The binder covered a patch of β-strands and neighbouring loops on an outer membrane β-barrel domain-containing protein from Ferrimonas. It was a 64-residue minibinder that laid two helices across this largely nonpolar surface. All structures were computed, and the effect of each replacement was inferred from a predicted interface, not measured.

Target sequence: MKRILMLLGLLSLPLSAQAAHGVAVGYQVGTESAVAIGVGRWDLSVGTERFVVNVDRRFHTKEFPALYFGLGGQVSEDSNAPVGLRTKVGLSARADMVELFGEVVPNVTFGDAGDVDVDYALGLRIWF

Starting binder: SKLLQLMIKALITQLQLMAAVKNGDGEATAQLAEALGETGVQMLEVPAAEDAEDAEEEEEEENN

Here is the predicted structure of the unmutated complex.
Amino acid sequence: MKRILMLLGLLSLPLSAQAAHGVAVGYQVGTESAVAIGVGRWDLSVGTERFVVNVDRRFHTKEFPALYFGLGGQVSEDSNAPVGLRTKVGLSARADMVELFGEVVPNVTFGDAGDVDVDYALGLRIWF
Amino acid sequence: SKLLQLMIKALITQLQLMAAVKNGDGEATAQLAEALGETGVQMLEVPAAEDAEDAEEEEEEENN
């Protein structure tokens, strides 16, 4: 049905308009190396050395504009710990389209047994 | 600000969750994971705080 495909295409246009809150791409290093992606208030990272995806909601306050907090999750192909819960606290400084950030990430992972860690990342993103 | 208080609460809750997981306390783990999720929902329900505007500034600009 061609009409169904046209309706699905039309519905995707609002998603593109929502992405107008800003899109970023960059790279981060630290506990793991990853491609760092920003879409609006969301931070995504995709590991470069293993399959791991993190998705965090980033929050800022007026009192400390450089400070951010994140809350999110992780999925990976590690059969012993395929999912996790993470929070993060970081500092971000942006000049024009270039953002430099550093964060620490207390996290738990679940699978065969629960595990805990504190990860860290230092990265750079370019905003469009 | 309320968002900052929630951020601090969420961080403390995550640290407590980490301790519960490390201790193998499954009941505490489930309770703290639920509490973290509730705090996250509260943070999402404060959309004006993402723009970081204070009510104090609005009082200053009451009229002209």
């Amino acid at each position: 049905m061609k009409r169904i495909l046209m309706l699905l295409g039309l519905l995707s246009l609002p998603l593109s308009a929502q992405a107008a809150h800003g899109v970023a791409v960059g790279y981060q290093v630290g506990t793991e190396s990853a491609v760092a992606i920003g879409v609006g208030r969301w931070d995504l990272s995709v590991g470069t050395e293993r399959f791991v995806v993190n998705v965090d909601r980033r929050f800022h306050t007026k009192e400390f504009p450089a400070l951010y907090f994140g809350l999110g999750g992780q999925v990976s192909e590690d059969s012993n710990a395929p999912v996790g819960l993470r929070t993060k606290v970081g500092l971000s400084a942006r000049a024009d389209m270039v953002e430099l950030f550093g964060e620490v990430v207390p996290n738990v992972t679940f699978g065969d047994a629960g595990d805990v860690d504190v990860d860290y990342a230092l990265g750079l993103r370019i905003w469009f | 600000s309320k968002l900052l208080q929630l951020m601090i609460k969420a961080l403390i809750t995550q640290l407590q969750l980490m301790a519960a997981v490390k201790n193998g306390d499954g009941e505490a783990t489930a309770q703290l994971a639920e509490a973290l999720g509730e705090t996250g929902v509260q943070m999402l329900e404060v959309p004006a705080a993402e723009d970081a505007e204070d009510a104090e500034e609005e009082e200053e600009e009451e009229n002209n």

The first helix ran from target T61 and F69 to P106, V108 and V116, while the second lay over target R57, F59 and L71. Each mutant was compared with the baseline, the best design up to that point.

## Mutant 1: G40I

With G40I in place, predicted binding was weaker than for the starting design. Binder G40, in the second helix, had only grazed target L71, whereas isoleucine rested against both F59 and L71. Extra nonpolar contact often helps, but a branched side chain may have crowded the space between helix and sheet.

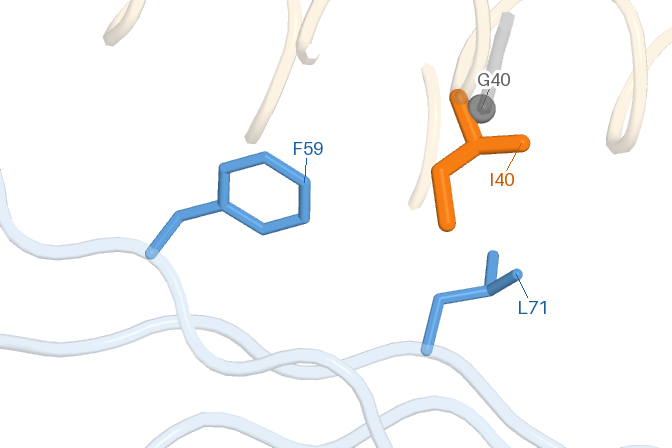
G40I beside target F59 and L71, with the old side chain gray, the new one orange and target residues blue. Throughout, dashed lines are the polar contacts of just the one model drawn; some don't hold up in repeat predictions, and the text doesn't count them.

## Mutant 2: M7P and Q14F

My read on M7P with Q14F was a probable large loss of affinity, and the model could not place the binder reliably. In the first helix, M7 had lain against target T61 and F69. Q14 had touched target T87 and P106 and hydrogen-bonded to the backbone of L85 and P106. Phenylalanine cannot make those side-chain bonds and proline disrupts helices, so either could have been responsible.

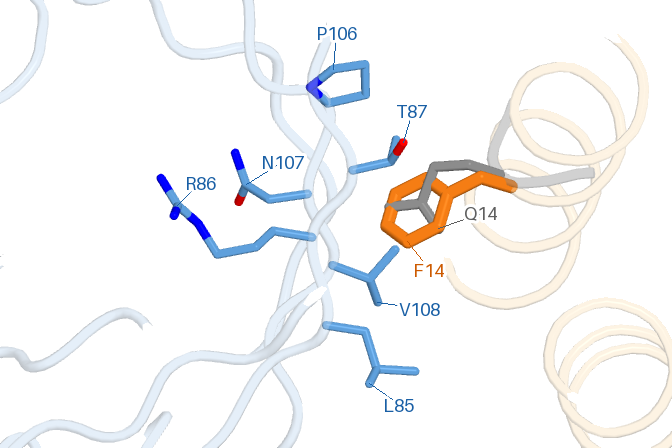
Q14F with target L85, T87, P106 and their neighbours.

## Mutant 3: Q5P and T13I

When Q5P and T13I were tried, modelled binding rose, and both entered the baseline. Neither first-helix position held a lasting target contact before or after. Elsewhere, binder L11 gained target F69, and binder V21 and T29 reached F110. Binder L3 lost target T61, L15 lost P106, and S1 lost one hydrogen bond to E63. The benefit seemed indirect, perhaps a change in how the helix settled.

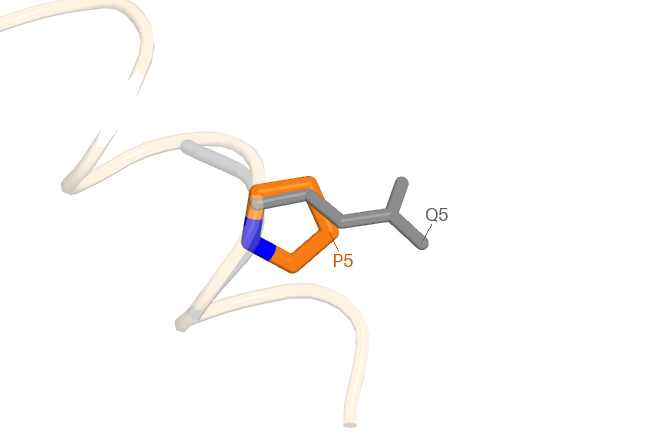
Q5P, with no target residue close enough to draw.

## Mutant 4: M43Q

M43Q probably impaired binding. Glutamine still met target F59 and F69, as this second-helix methionine had, and binder L36 picked up target L85. The likely difference was chemical: a polar amide suits two aromatic rings less well than methionine's nonpolar chain does.

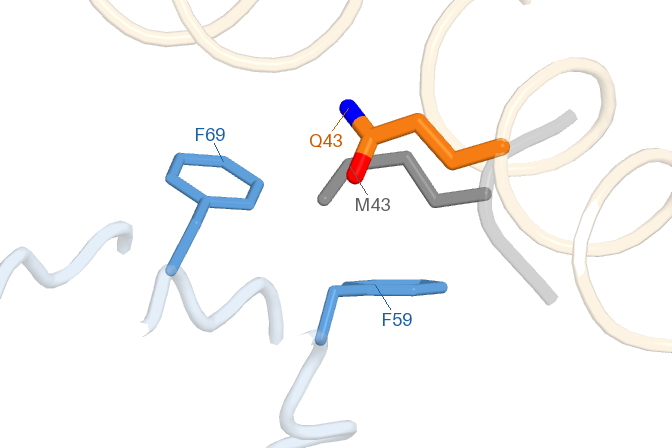
M43Q beside target F59 and F69, with the old binder laid onto the new pose.

## Mutant 5: P5Q

With P5Q restoring the original residue, predicted binding was weaker than the baseline's. Neither residue engaged the target, although binder L3 regained target T61. Because I13 remained, this comparison showed that proline itself contributed. The contacts did not explain why, though proline is often well accommodated near the start of a helix.

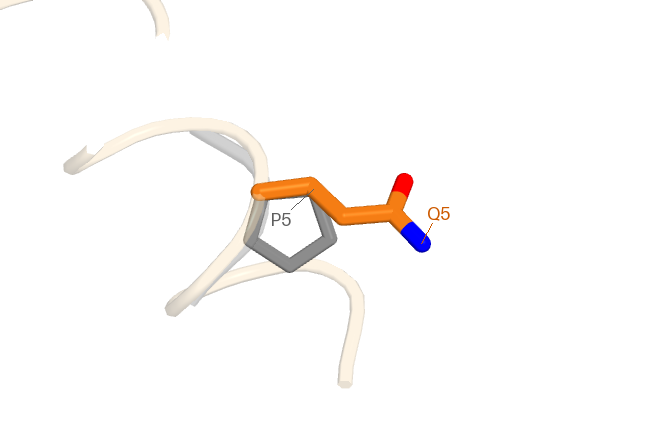
P5Q, with no target residue near enough to show.

## Mutant 6: Q14N and E50A

I read Q14N with E50A as a probable large loss of affinity. Asparagine hydrogen-bonded to target T87 but lacked Q14's bonds to the L85 and P106 backbone, plausibly because it is one carbon shorter. In the second helix, alanine removed E50's salt bridge to target K62. Binder V21 and T29 also lost target F110. The damage could not be assigned to one replacement.

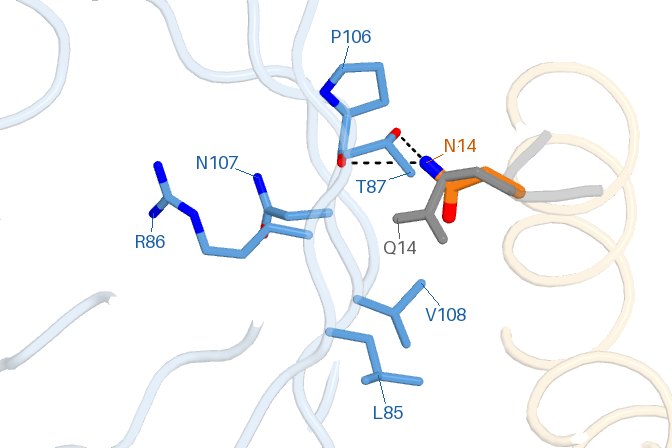
Q14N with target L85, T87, P106 and nearby residues.

## Mutant 7: M43P

On trying M43P, modelled binding dropped sharply and the binder adopted a different pose. Proline kept methionine's contact with target F59 but lost F69. Its short ring probably could not span both, and its missing backbone NH may have distorted the helix.

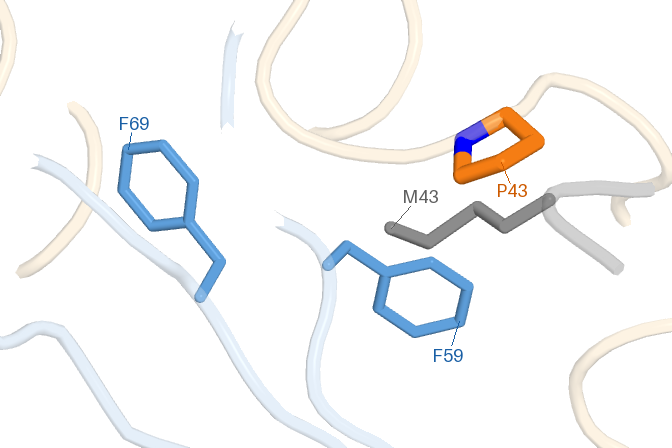
M43P beside target F59 and F69.

## Mutant 8: A10R and Q14Y

A10R with Q14Y probably impaired binding severely, and no dependable pose emerged. Binder A10 had sat against target F69, where a long, charged arginine would be an awkward fit. Tyrosine put a bulky ring in place of the Q14 amide that had bonded to the target backbone. Either might have upset the first helix's fit.

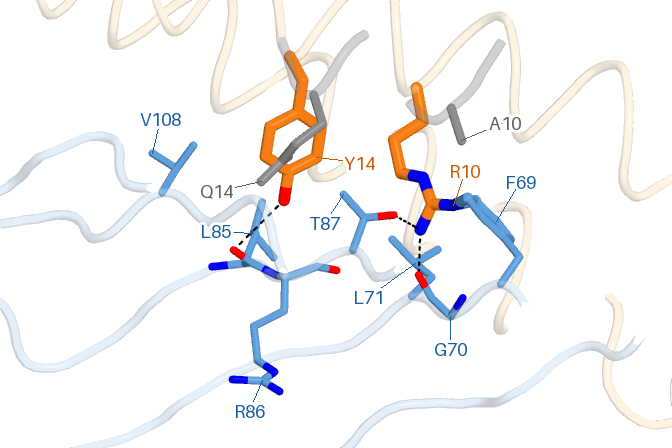
A10R and Q14Y with target F69, L71, L85, T87 and surrounding residues.

## Mutant 9: S1Y

With S1Y in place, computed binding was weaker than the baseline's. The N-terminal serine had made a backbone hydrogen bond to target E63, while tyrosine made no persistent contact. The larger side chain may have repositioned the terminus.

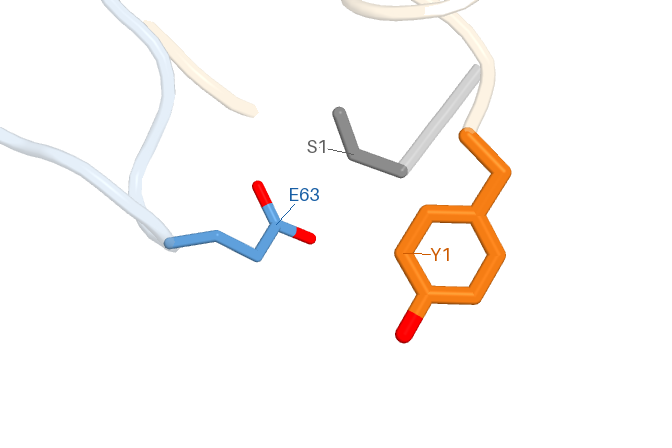
S1Y near target E63.

## Mutant 10: L3S and L4M

My read on L3S with L4M was probably no real difference in affinity, so the baseline stayed. Serine gave up L3's contact with target F59, while methionine kept L4's with T61. As the pose shifted, binder M7 reached target F59, M18 reached D117 and L36 reached L85, but V21 lost F110 and G114. Gains and losses may have cancelled.

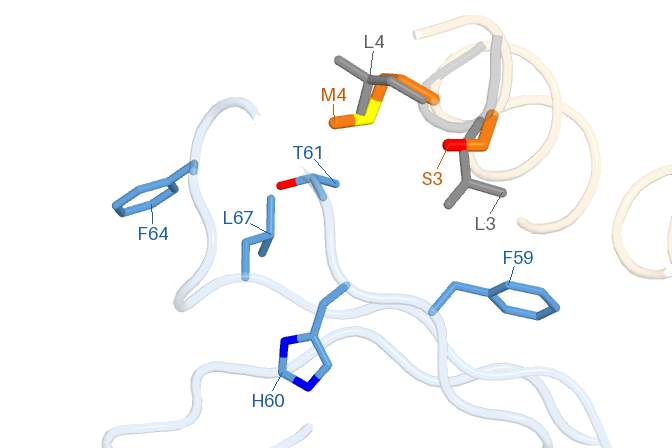
L3S and L4M with target F59, H60, T61, F64 and L67.

## Mutant 11: M7I and E60Q

When M7I and E60Q were tried, modelled binding rose, and both were carried forward. The pose shifted, and isoleucine kept M7's contact with target F69 while losing T61. Binder position 60, late in the second helix, had no stable contact as either residue. A more compact side chain against F69 or the removal of a negative charge might have helped, but the two were not tested apart.

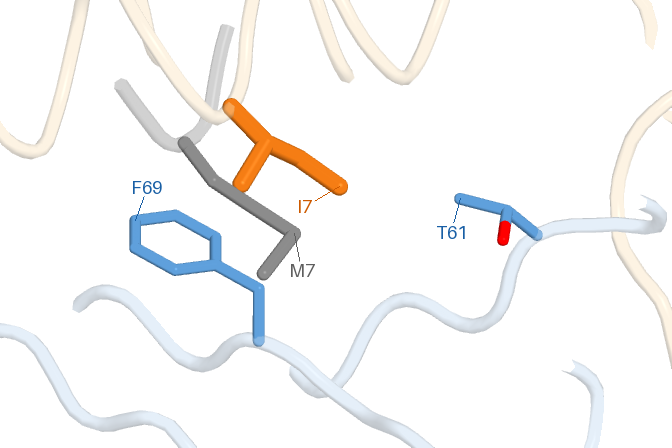
M7I beside target T61 and F69, with the old binder laid onto the new pose.

## Mutant 12: V41L and E50S

V41L with E50S probably made no difference to binding, and neither was kept. Binder position 41 stayed clear of the target. In this baseline E50 only brushed target H60, T61 and K62, and serine only brushed target R41, so there was apparently little to lose.

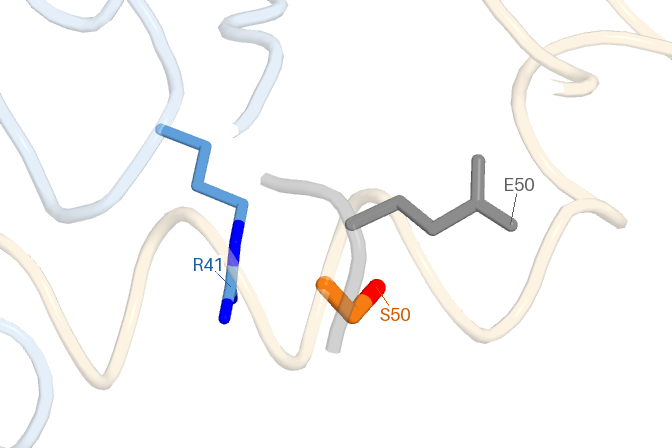
E50S near target R41, with the old binder laid onto the new pose.

## Mutant 13: P47E

With P47E in place, predicted binding was stronger, giving a new baseline. The second-helix proline had made no lasting contact. Glutamate lay against target F59 and R41 and formed salt bridges with R41 and R57. The pose shifted, and binder D54 paired with target K62. Matching the arginines' positive charge was the likely benefit, although removing a proline may also have regularised the helix.

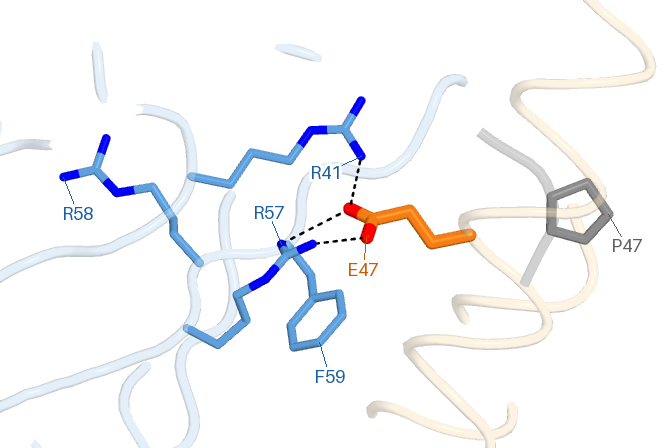
P47E with target R41, R57, R58 and F59.

## Mutant 14: L4N and V21H

I read L4N with V21H as probably no real change in affinity, and the baseline stood. Asparagine traded L4's contact with target T61 for a hydrogen bond to E63. Histidine kept V21's contacts with target V108, F110, D115 and V116, lost G114, and bonded to the T109 backbone. Binder K22 gained a salt bridge to target D115, and M18 swapped target V108 for N107. The new polar interactions may merely have offset lost packing.

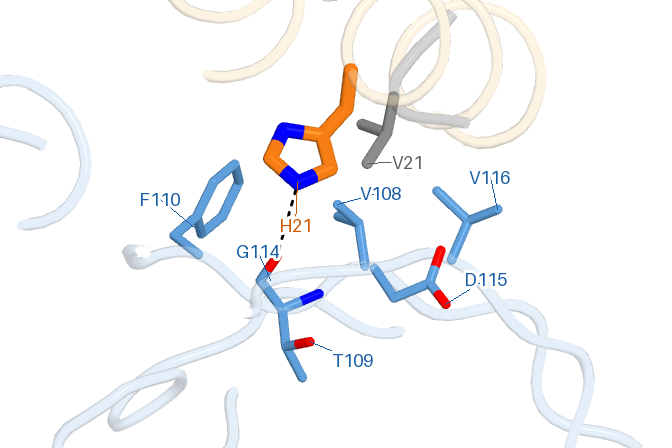
V21H with target V108, T109, F110, G114, D115 and V116.

## Mutant 15: M43W and L44F

On trying M43W with L44F, modelled binding dropped steeply. Tryptophan added target G70 and L71 to methionine's F59 and F69. Phenylalanine kept L44's contact with target R57 but exchanged F59 for W42, and binder A10 lost target F69. Two large rings together may have overfilled the interface.

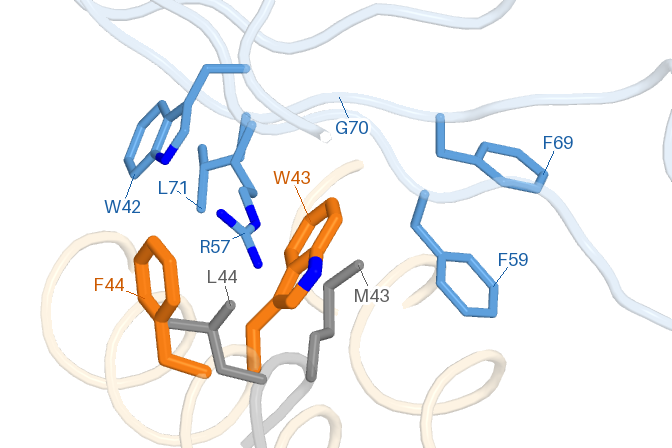
M43W and L44F with target W42, R57, F59, F69, G70 and L71.

## Mutant 16: M43P and D54N

M43P with D54N probably impaired binding greatly, and the binder sat differently. Proline lost both target F59 and F69, and asparagine lost D54's salt bridge to target K62. M43P alone had been very costly on an earlier baseline, so the share due to D54N remained unclear.

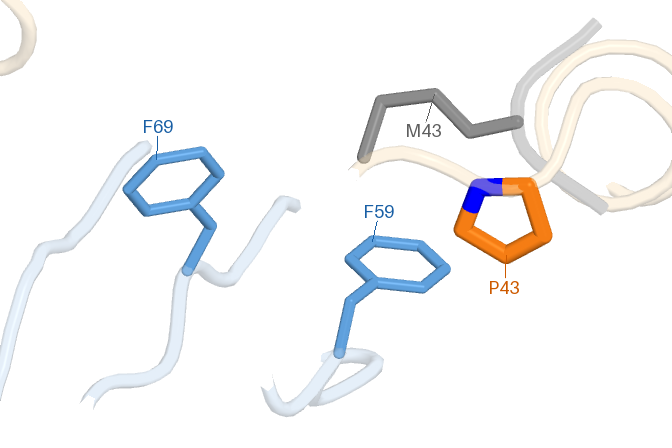
M43P with target F59 and F69.

## The final design

The best design was mutant 13, carrying Q5P, M7I, T13I, P47E and E60Q. Its predicted binding was far better than the starting design's, and its interface was modelled with confidence.

Final binder: SKLLPLIIKALIIQLQLMAAVKNGDGEATAQLAEALGETGVQMLEVEAAEDAEDAEEEEQEENN

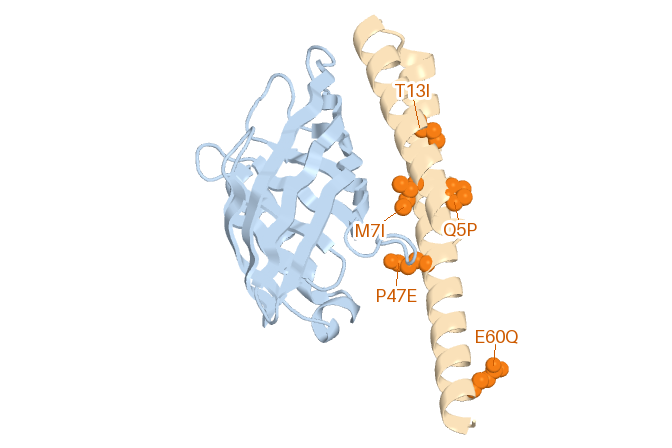
The final complex, with the target pale blue, the binder pale orange and side chains that differ from the start as orange spheres.

## What the target wanted

The predictions favored modestly sized nonpolar side chains over the target's strands. Binder I7, A10 and L11 covered target F69, M43 spanned F59 and F69, and L44 met R57 and F59. Binder L17, M18 and V21 covered the patch around target V108.

They also favored well-placed polar groups, most clearly glutamate at binder position 47, facing target R41 and R57. Nearby, binder D51 and D54 paired with target R41 and K62. Q14 bonded to the target backbone, and every mutant replacing it fared far worse, though each carried a second replacement.

Proline was preferred to glutamine at binder position 5, while positions 3, 4, 21, 41 and 50 tolerated the paired changes that left predicted binding level. The predictions argued against glutamine or proline at 43, large rings at 43 and 44 together, isoleucine at 40 and tyrosine at the N-terminus.